Mutating a nanobody against a barrier-to-autointegration factor-like protein

The target was an animal protein of the barrier-to-autointegration factor-like kind, possibly a single domain of it. The binder was a nanobody of 115 residues. Every structure and binding outcome described here was predicted by computation, and none came from an assay.

Target sequence: MVKFQDSSSLLTDISEKGEDPSCIFLTLNHFSSDQHHQEMNSTSQKHENFVSEPMREKPVTELAGIGEVLGGKLKDKGFDYAYEVLAQFLKLKKDEEQFRKWLEDLVNANKKQSSDCYTCLKEWCIAHL

Starting binder sequence: QVQLQESGGGLVQAGGSLRLSCAVSGITVSDAHMYWYRQAPGKQRELVAIIFSLGIIYYADSAKGRFTISRDNTKNTVYLQMDNLKPEDTAVYYCNADTRSSRYWGQGTQVTVSS

Backbone model:
Amino acid sequence: MVKFQDSSSLLTDISEKGEDPSCIFLTLNHFSSDQHHQEMNSTSQKHENFVSEPMREKPVTELAGIGEVLGGKLKDKGFDYAYEVLAQFLKLKKDEEQFRKWLEDLVNANKKQSSDCYTCLKEWCIAHL
Amino acid sequence: QVQLQESGGGLVQAGGSLRLSCAVSGITVSDAHMYWYRQAPGKQRELVAIIFSLGIIYYADSAKGRFTISRDNTKNTVYLQMDNLKPEDTAVYYCNADTRSSRYWGQGTQVTVSS
């Protein structure tokens, strides 16, 4: 039986790819009584699609919060595949503040984009690691 | 058909070393993300190490500095070199492949570290 119940295992060694470890902003997704899915739905759909499948060699643009603009910037920084962003997330020990700061600094993600990407990777790890 | 077969487990004294092998058929190891997991009795399975398809390597804190993941593409095999083994490393070790089409598991190999 293959269930990933222990996604909290720490992963600490990552091959060097010229990545900038980064720092911190804390922004939480806010669920309200009107979690109507209109404005959040494309990100929510990307989130569900990404989390429901193994990582494979999905491009970074399949990560929630990462559209064509941020995806292009990530590719310019050497991050073509979602698993390369996952590797950085794991190097930062899944820490929300450090990961979101790193992404915001690297590609100028806003707080919503970095939060969505963080949550997407966190939930993926729970489901698959 | 894809098959993953772990080997190299056994009984070893604390401080000793073992090298686990995961022989893979049906896929090319460099086209997959290759994982080692372990599960001790009564505990949840935990990740030990990853070698991603393009060669990026990651280690869990429990493995860092003591374990080395590697692969040999000519033998289509992934390895876990485990040094300075401790009783808490006692577990069944599983190899796992995340491919373009699916995820595959081996049957596991027992590692027992006596004090």

Residues are numbered sequentially along each chain, not by an antibody scheme. The site comprised a target loop around R56 and E57, a helical face bearing Y83, L86 and L90, and the C-terminal H128 and L129. Initially, the binder's CDR2 lay mainly against the helix and its CDR3 mainly against the loop, while CDR1 reached R56, Y83 and L129. Each trial mutated the binder and compared the result with the reference, the best design up to that point.

Trial 1. Y58→M, R100→Y and S101→Q were introduced together. Y58, in CDR2, had rested on target L90. In CDR3, the backbone of R100 had hydrogen-bonded to target R56, which S101 only brushed. Computed against the reference, the combination was strongly negative for binding and was discarded. The variant could not be placed reliably on the target, and no single mutation could be blamed.

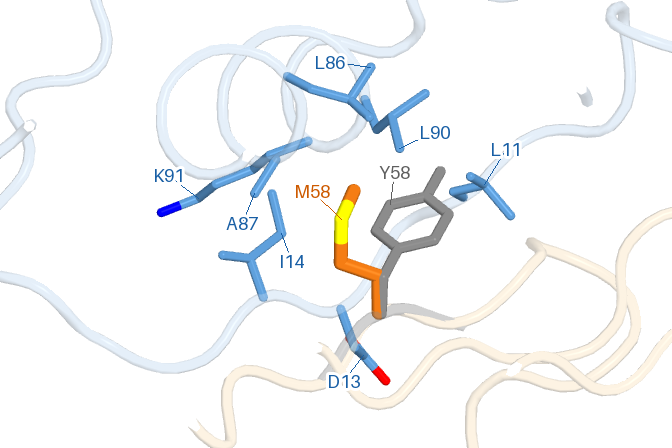
Y58→M overlaid on the earlier pose near target A87, L90 and K91, with the old side chain gray, the new one orange and target residues blue. The close-ups each come from a single predicted structure, whose polar contacts are dashed; only those that persist from model to model count as bonds in the text.

Trial 2. F52→K replaced a CDR2 ring that lay against target Y83 and L86. For this mutation, the model expected binding to fall sharply, and F52 was kept. No dependable pose emerged. Lysine probably suited this hydrophobic patch poorly, since it offers no flat ring and its charge is costly to bury.

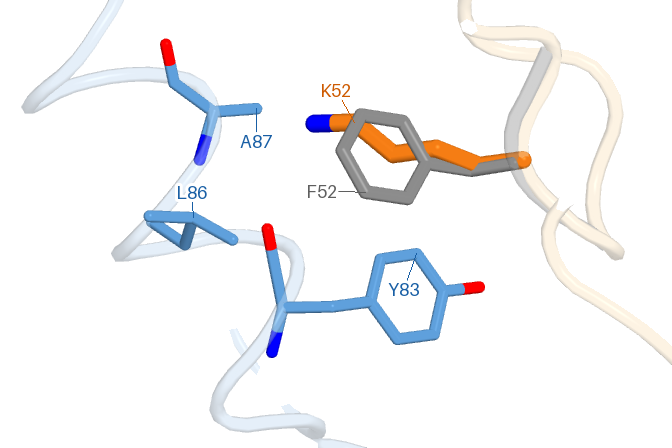
F52→K overlaid on the earlier pose beside target Y83, L86 and A87.

Trial 3. I56→Y enlarged a CDR2 residue that only grazed target Y83, E84 and A87. The variant lost predicted affinity and was set aside. Its position on the target was uncertain, but a plausible explanation was that the rigid ring needed more room than the helix surface allowed.

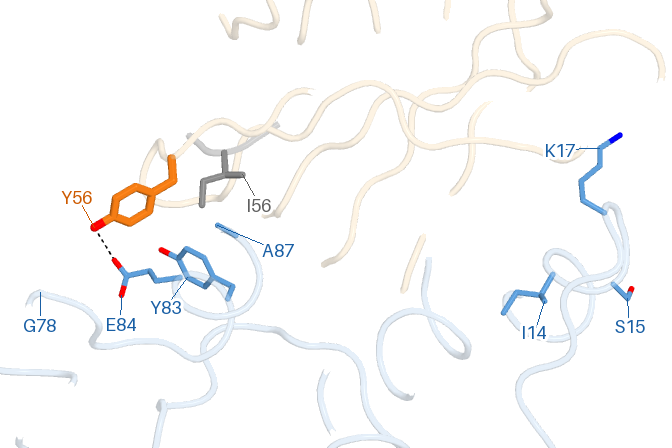
I56→Y near target Y83, E84 and A87.

Trial 4. Y35→G removed the CDR1 side chain that leaned on target L129. With this mutation in place, the binder was predicted to hold the target far more loosely, so Y35 stayed. No convincing complex was obtained. Glycine presumably left L129 uncovered and may also have loosened the binder's own fold.

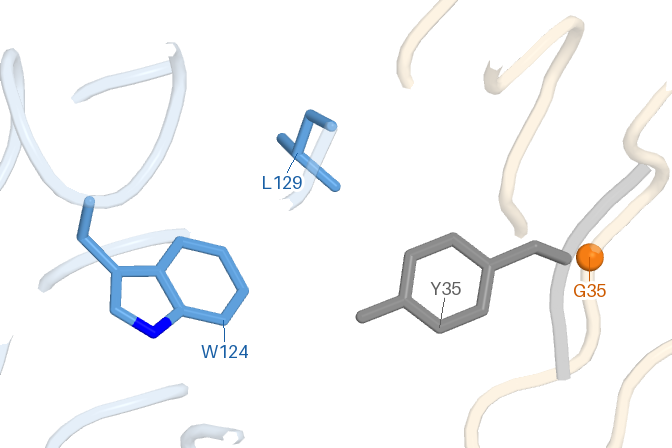
Y35→G near target W124 and L129.

Trial 5. D98→I altered the CDR3 residue that formed a salt bridge with target R56. Carrying isoleucine, the binder was expected to attach much less firmly, and the mutation was rejected. The model settled on no clear pose. Isoleucine can neither pair with a charge nor accept a hydrogen bond, which probably made it a poor partner for this loop.

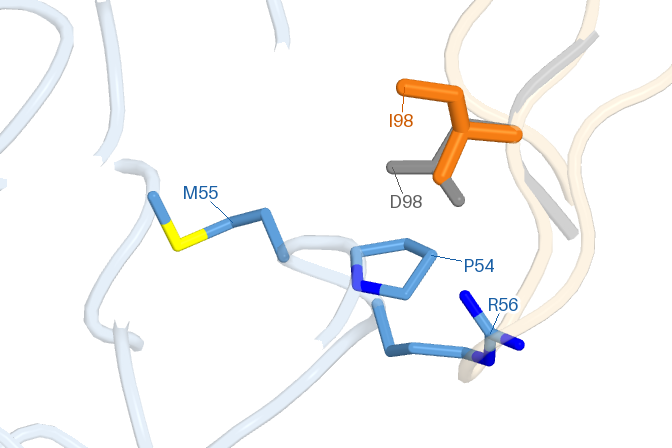
D98→I overlaid on the earlier pose beside target P54, M55 and R56.

Trial 6. I56→V was combined with T99→I and S101→R in CDR3. I56 had lightly touched target Y83, E84 and A87, the T99 backbone had hydrogen-bonded to target R56, and S101 had skimmed that same arginine. Relative to the reference, the set was computed to be negative for binding and was dropped. The pose was unresolved. An added positive charge near R56 might have been repelled, but the mutations were not tested separately.

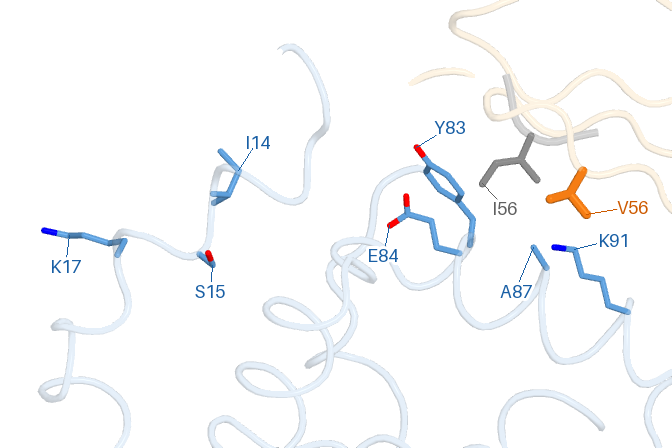
I56→V near target Y83, E84 and A87.

Trial 7. D98→Y put an aromatic ring in place of the aspartate paired with target R56. The model expected binding to drop steeply, and the reference was unchanged. Again there was no trustworthy pose. Tyrosine and isoleucine differ in shape but both lack a carboxylate, which suggested that the acidic group mattered here.

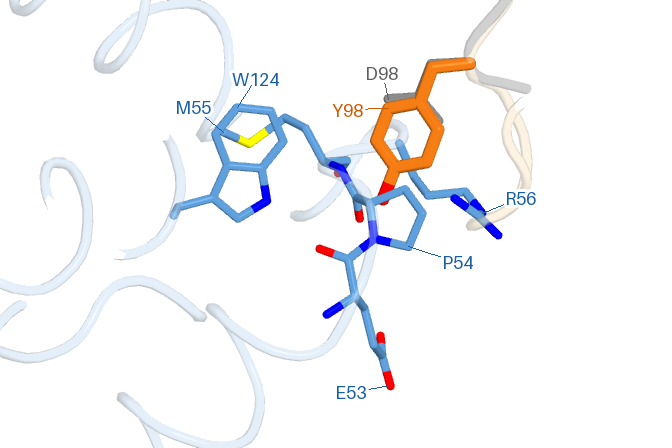
D98→Y overlaid on the earlier pose near target P54, M55, R56 and W124.

Trial 8. L54→N and Y58→I in CDR2 were combined with D98→E. L54 had lain against target Y81 and Y83, Y58 against L90, and D98 had made the salt bridge to R56. The variant gained a great deal of predicted affinity and became the reference. The binder shifted on the target. N54 stayed against Y83 and hydrogen-bonded to E84, while I58 nestled against A87, L90 and K91. E98 gave up the salt bridge, instead contacting P54 and W124 and hydrogen-bonding to the backbone of M55 and R56. The binder's framework residue D61 also formed a salt bridge with target K93. Glutamate's longer reach and a closer fit along the helix may both have helped, but the credit belonged to the set as a whole.

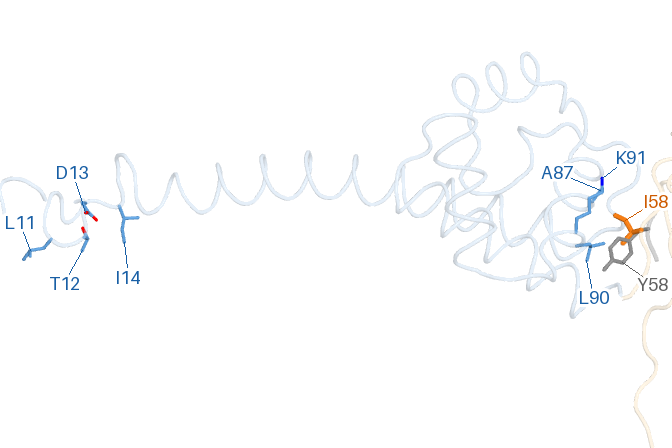
Y58→I beside target A87, L90 and K91.

Trial 9. Y35→A, N54→L and R100→N were made together. Y35 had covered target L129, N54 had met Y83 and bonded to E84, and R100 now only skirted P54, R56 and E57. So mutated, the binder was predicted to bind much more loosely, and none of the mutations was retained. No reliable pose was found. Removing the Y35 ring had already been costly in trial 4, and leucine could not keep the bond to E84, so either might have contributed.

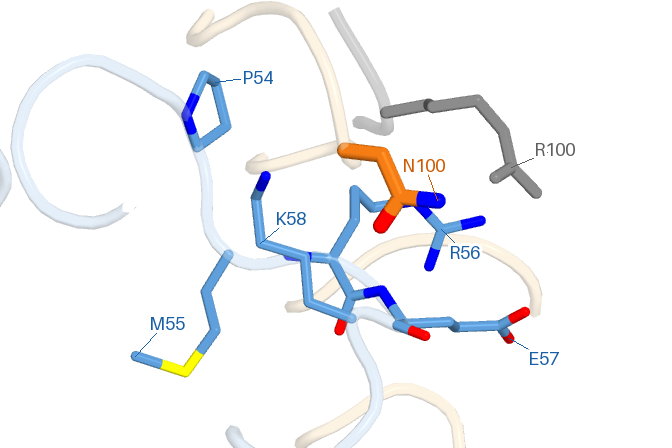
R100→N overlaid on the earlier pose near target P54, R56 and E57.

Trial 10. Y35→R and F52→Y were joined by S102→G in CDR3. Y35 had touched target L129, F52 had sat against Y83, L86 and A87, and S102 had made only glancing contact with P54. Carrying all three, the binder was expected to attach far less firmly, and the reference stood. The complex could not be modelled with confidence. A charge and a hydroxyl had been brought to largely hydrophobic contacts, a likely penalty, although their separate effects remained unknown.

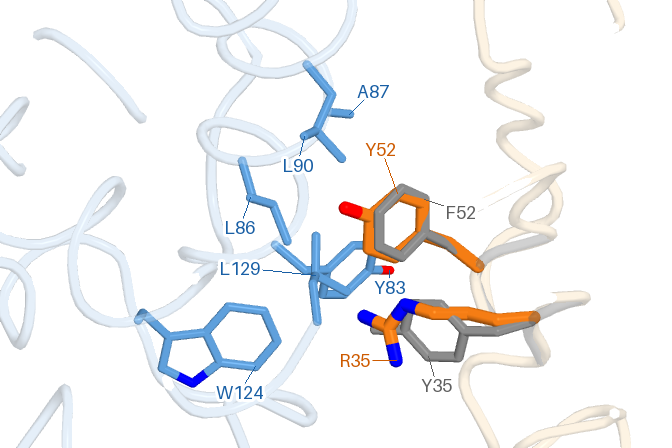
F52→Y and Y35→R overlaid on the earlier pose near target Y83, L86, A87 and L129.

Trial 11. N54→I replaced the amide that lay against target Y83 and hydrogen-bonded to E84. Computed against the reference, it was strongly negative for binding, so N54 was kept. The pose became uncertain. Isoleucine cannot donate the side-chain hydrogen bond, and its branching may have strained the CDR2 turn. Polarity was not an absolute requirement, since leucine had been accommodated here in the starting pose.

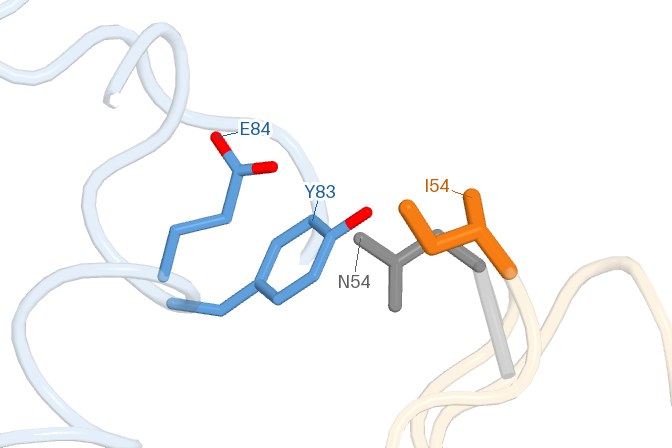
N54→I overlaid on the earlier pose beside target Y83 and E84.

Trial 12. I56→Y was tried on the current reference, in which I56 rested on target A87. The model expected binding to fall a long way, and the mutation was not adopted. The variant had no well-defined pose. Together with trial 3, this suggested that the space beside the helix was too tight for a ring in either background.

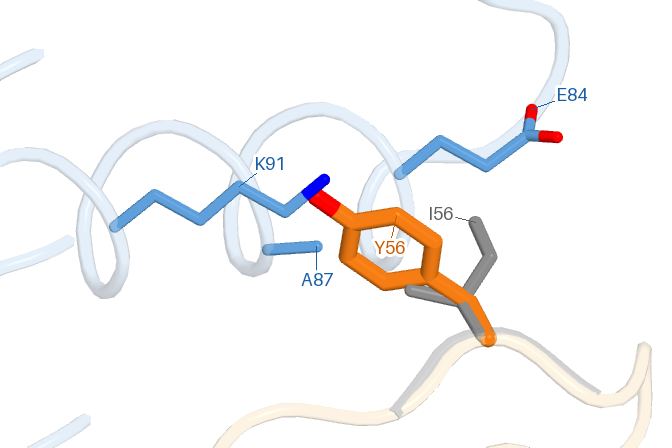
I56→Y overlaid on the earlier pose near target E84, A87 and K91.

Trial 13. S53→M lengthened a CDR2 residue that had hydrogen-bonded to target E57 at the start but now only brushed R56, E57 and Y83. The variant gained predicted affinity and became the reference. M53 lay against E57, and the backbone of binder R100 regained its hydrogen bond to target R56. The flexible methionine probably bridged a gap that serine left open, reaching the nonpolar stem of the glutamate.

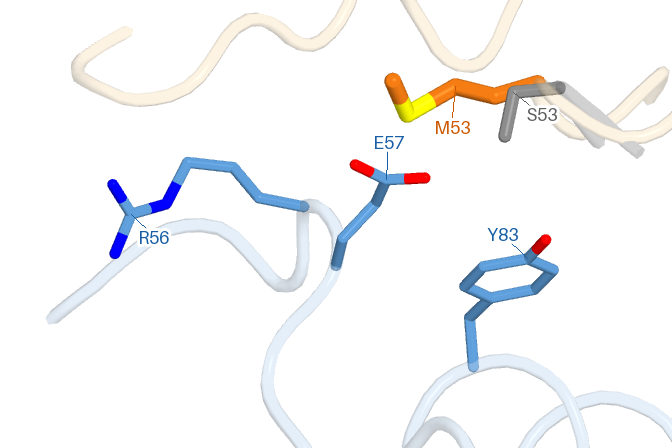
S53→M near target R56, E57 and Y83.

Trial 14. I56→L moved the branch point of the side chain touching target A87. With leucine there, the binder was predicted to bind about as before, and I56 was retained. The pose shifted, and L56 contacted target E84 instead. One contact had apparently been traded for another, consistent with a position that tolerated an aliphatic residue of this size.

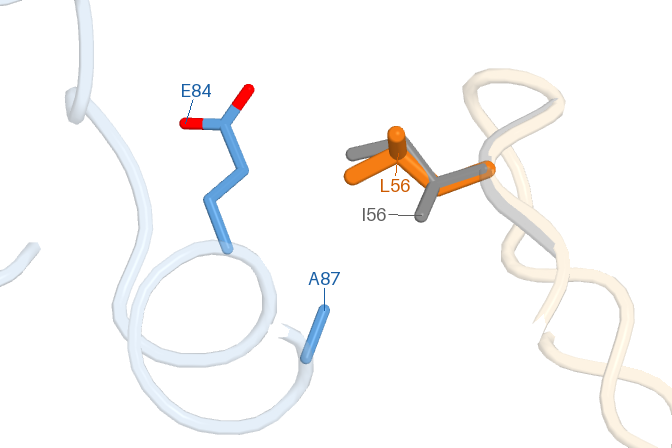
I56→L near target E84 and A87, with the old binder overlaid on the new pose.

Trial 15. R100→G removed the side chain from a residue whose backbone hydrogen-bonded to target R56. Carrying glycine, the binder was expected to attach more firmly, and this variant became the reference. G100 lost the hydrogen bond and only grazed P54 and R56, so the contacts did not explain the gain. Removing a positive charge near R56, or freeing the CDR3 backbone, may have been responsible.

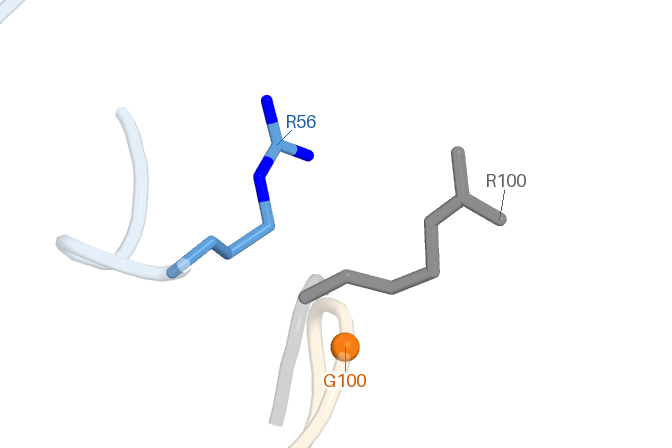
R100→G beside target R56.

Trial 16. S101→W placed a large ring where serine had made only faint contact with target P54 and R56. Compared with the reference, the mutation was computed to be positive for binding and was adopted. W101 spread across E53, P54 and R56, although binder R103 lost its hydrogen bond to the backbone of target H128. Tryptophan stacks well against proline and arginine, and the added contact probably outweighed that loss.

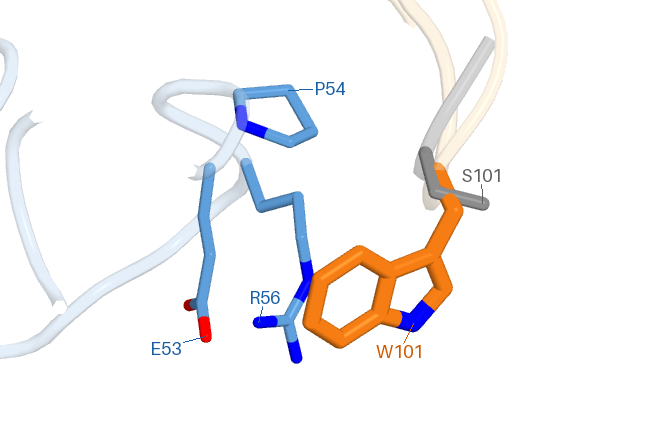
S101→W beside target E53, P54 and R56.

The best design was that of trial 16, carrying S53→M, L54→N, Y58→I, D98→E, R100→G and S101→W. It was predicted to bind far better than the starting nanobody, with a confidently modelled interface.

Final binder sequence: QVQLQESGGGLVQAGGSLRLSCAVSGITVSDAHMYWYRQAPGKQRELVAIIFMNGIIIYADSAKGRFTISRDNTKNTVYLQMDNLKPEDTAVYYCNAETGWSRYWGQGTQVTVSS

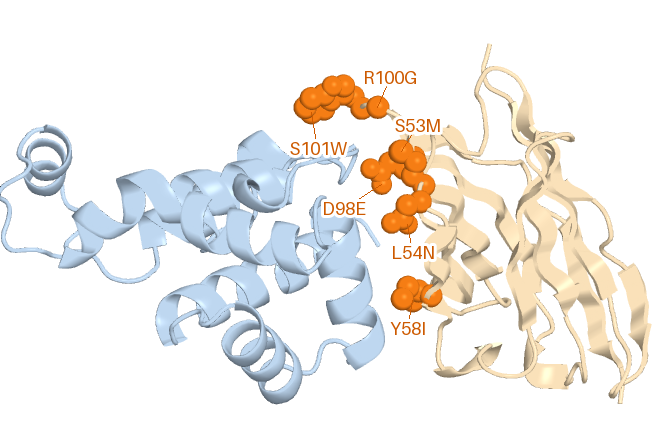
The final complex, with the target pale blue, the binder pale orange and the side chains that differ from the start shown as orange spheres.

Along the target's helix, the predictions favored a hydrophobic ring at binder position 52 against Y83, L86 and A87, an amide at 54 for E84, and a medium aliphatic residue at 56. Isoleucine at 58 covered A87, L90 and K91, though it was tested only alongside other mutations. Binder Y35 on target L129 and binder D61 opposite target K93 completed this side of the interface.

At the target's loop, they favored an acidic residue at 98, with glutamate reaching the backbone of M55 and R56, together with methionine at 53 against E57, glycine at 100 and tryptophan at 101 over E53, P54 and R56. Binder H33, never varied, linked the loop to the helix through target R56 and Y83. The predictions argued against lysine at 52, loss of the ring at 35, isoleucine at 54, tyrosine at 56, and hydrophobic replacements for the acid at 98.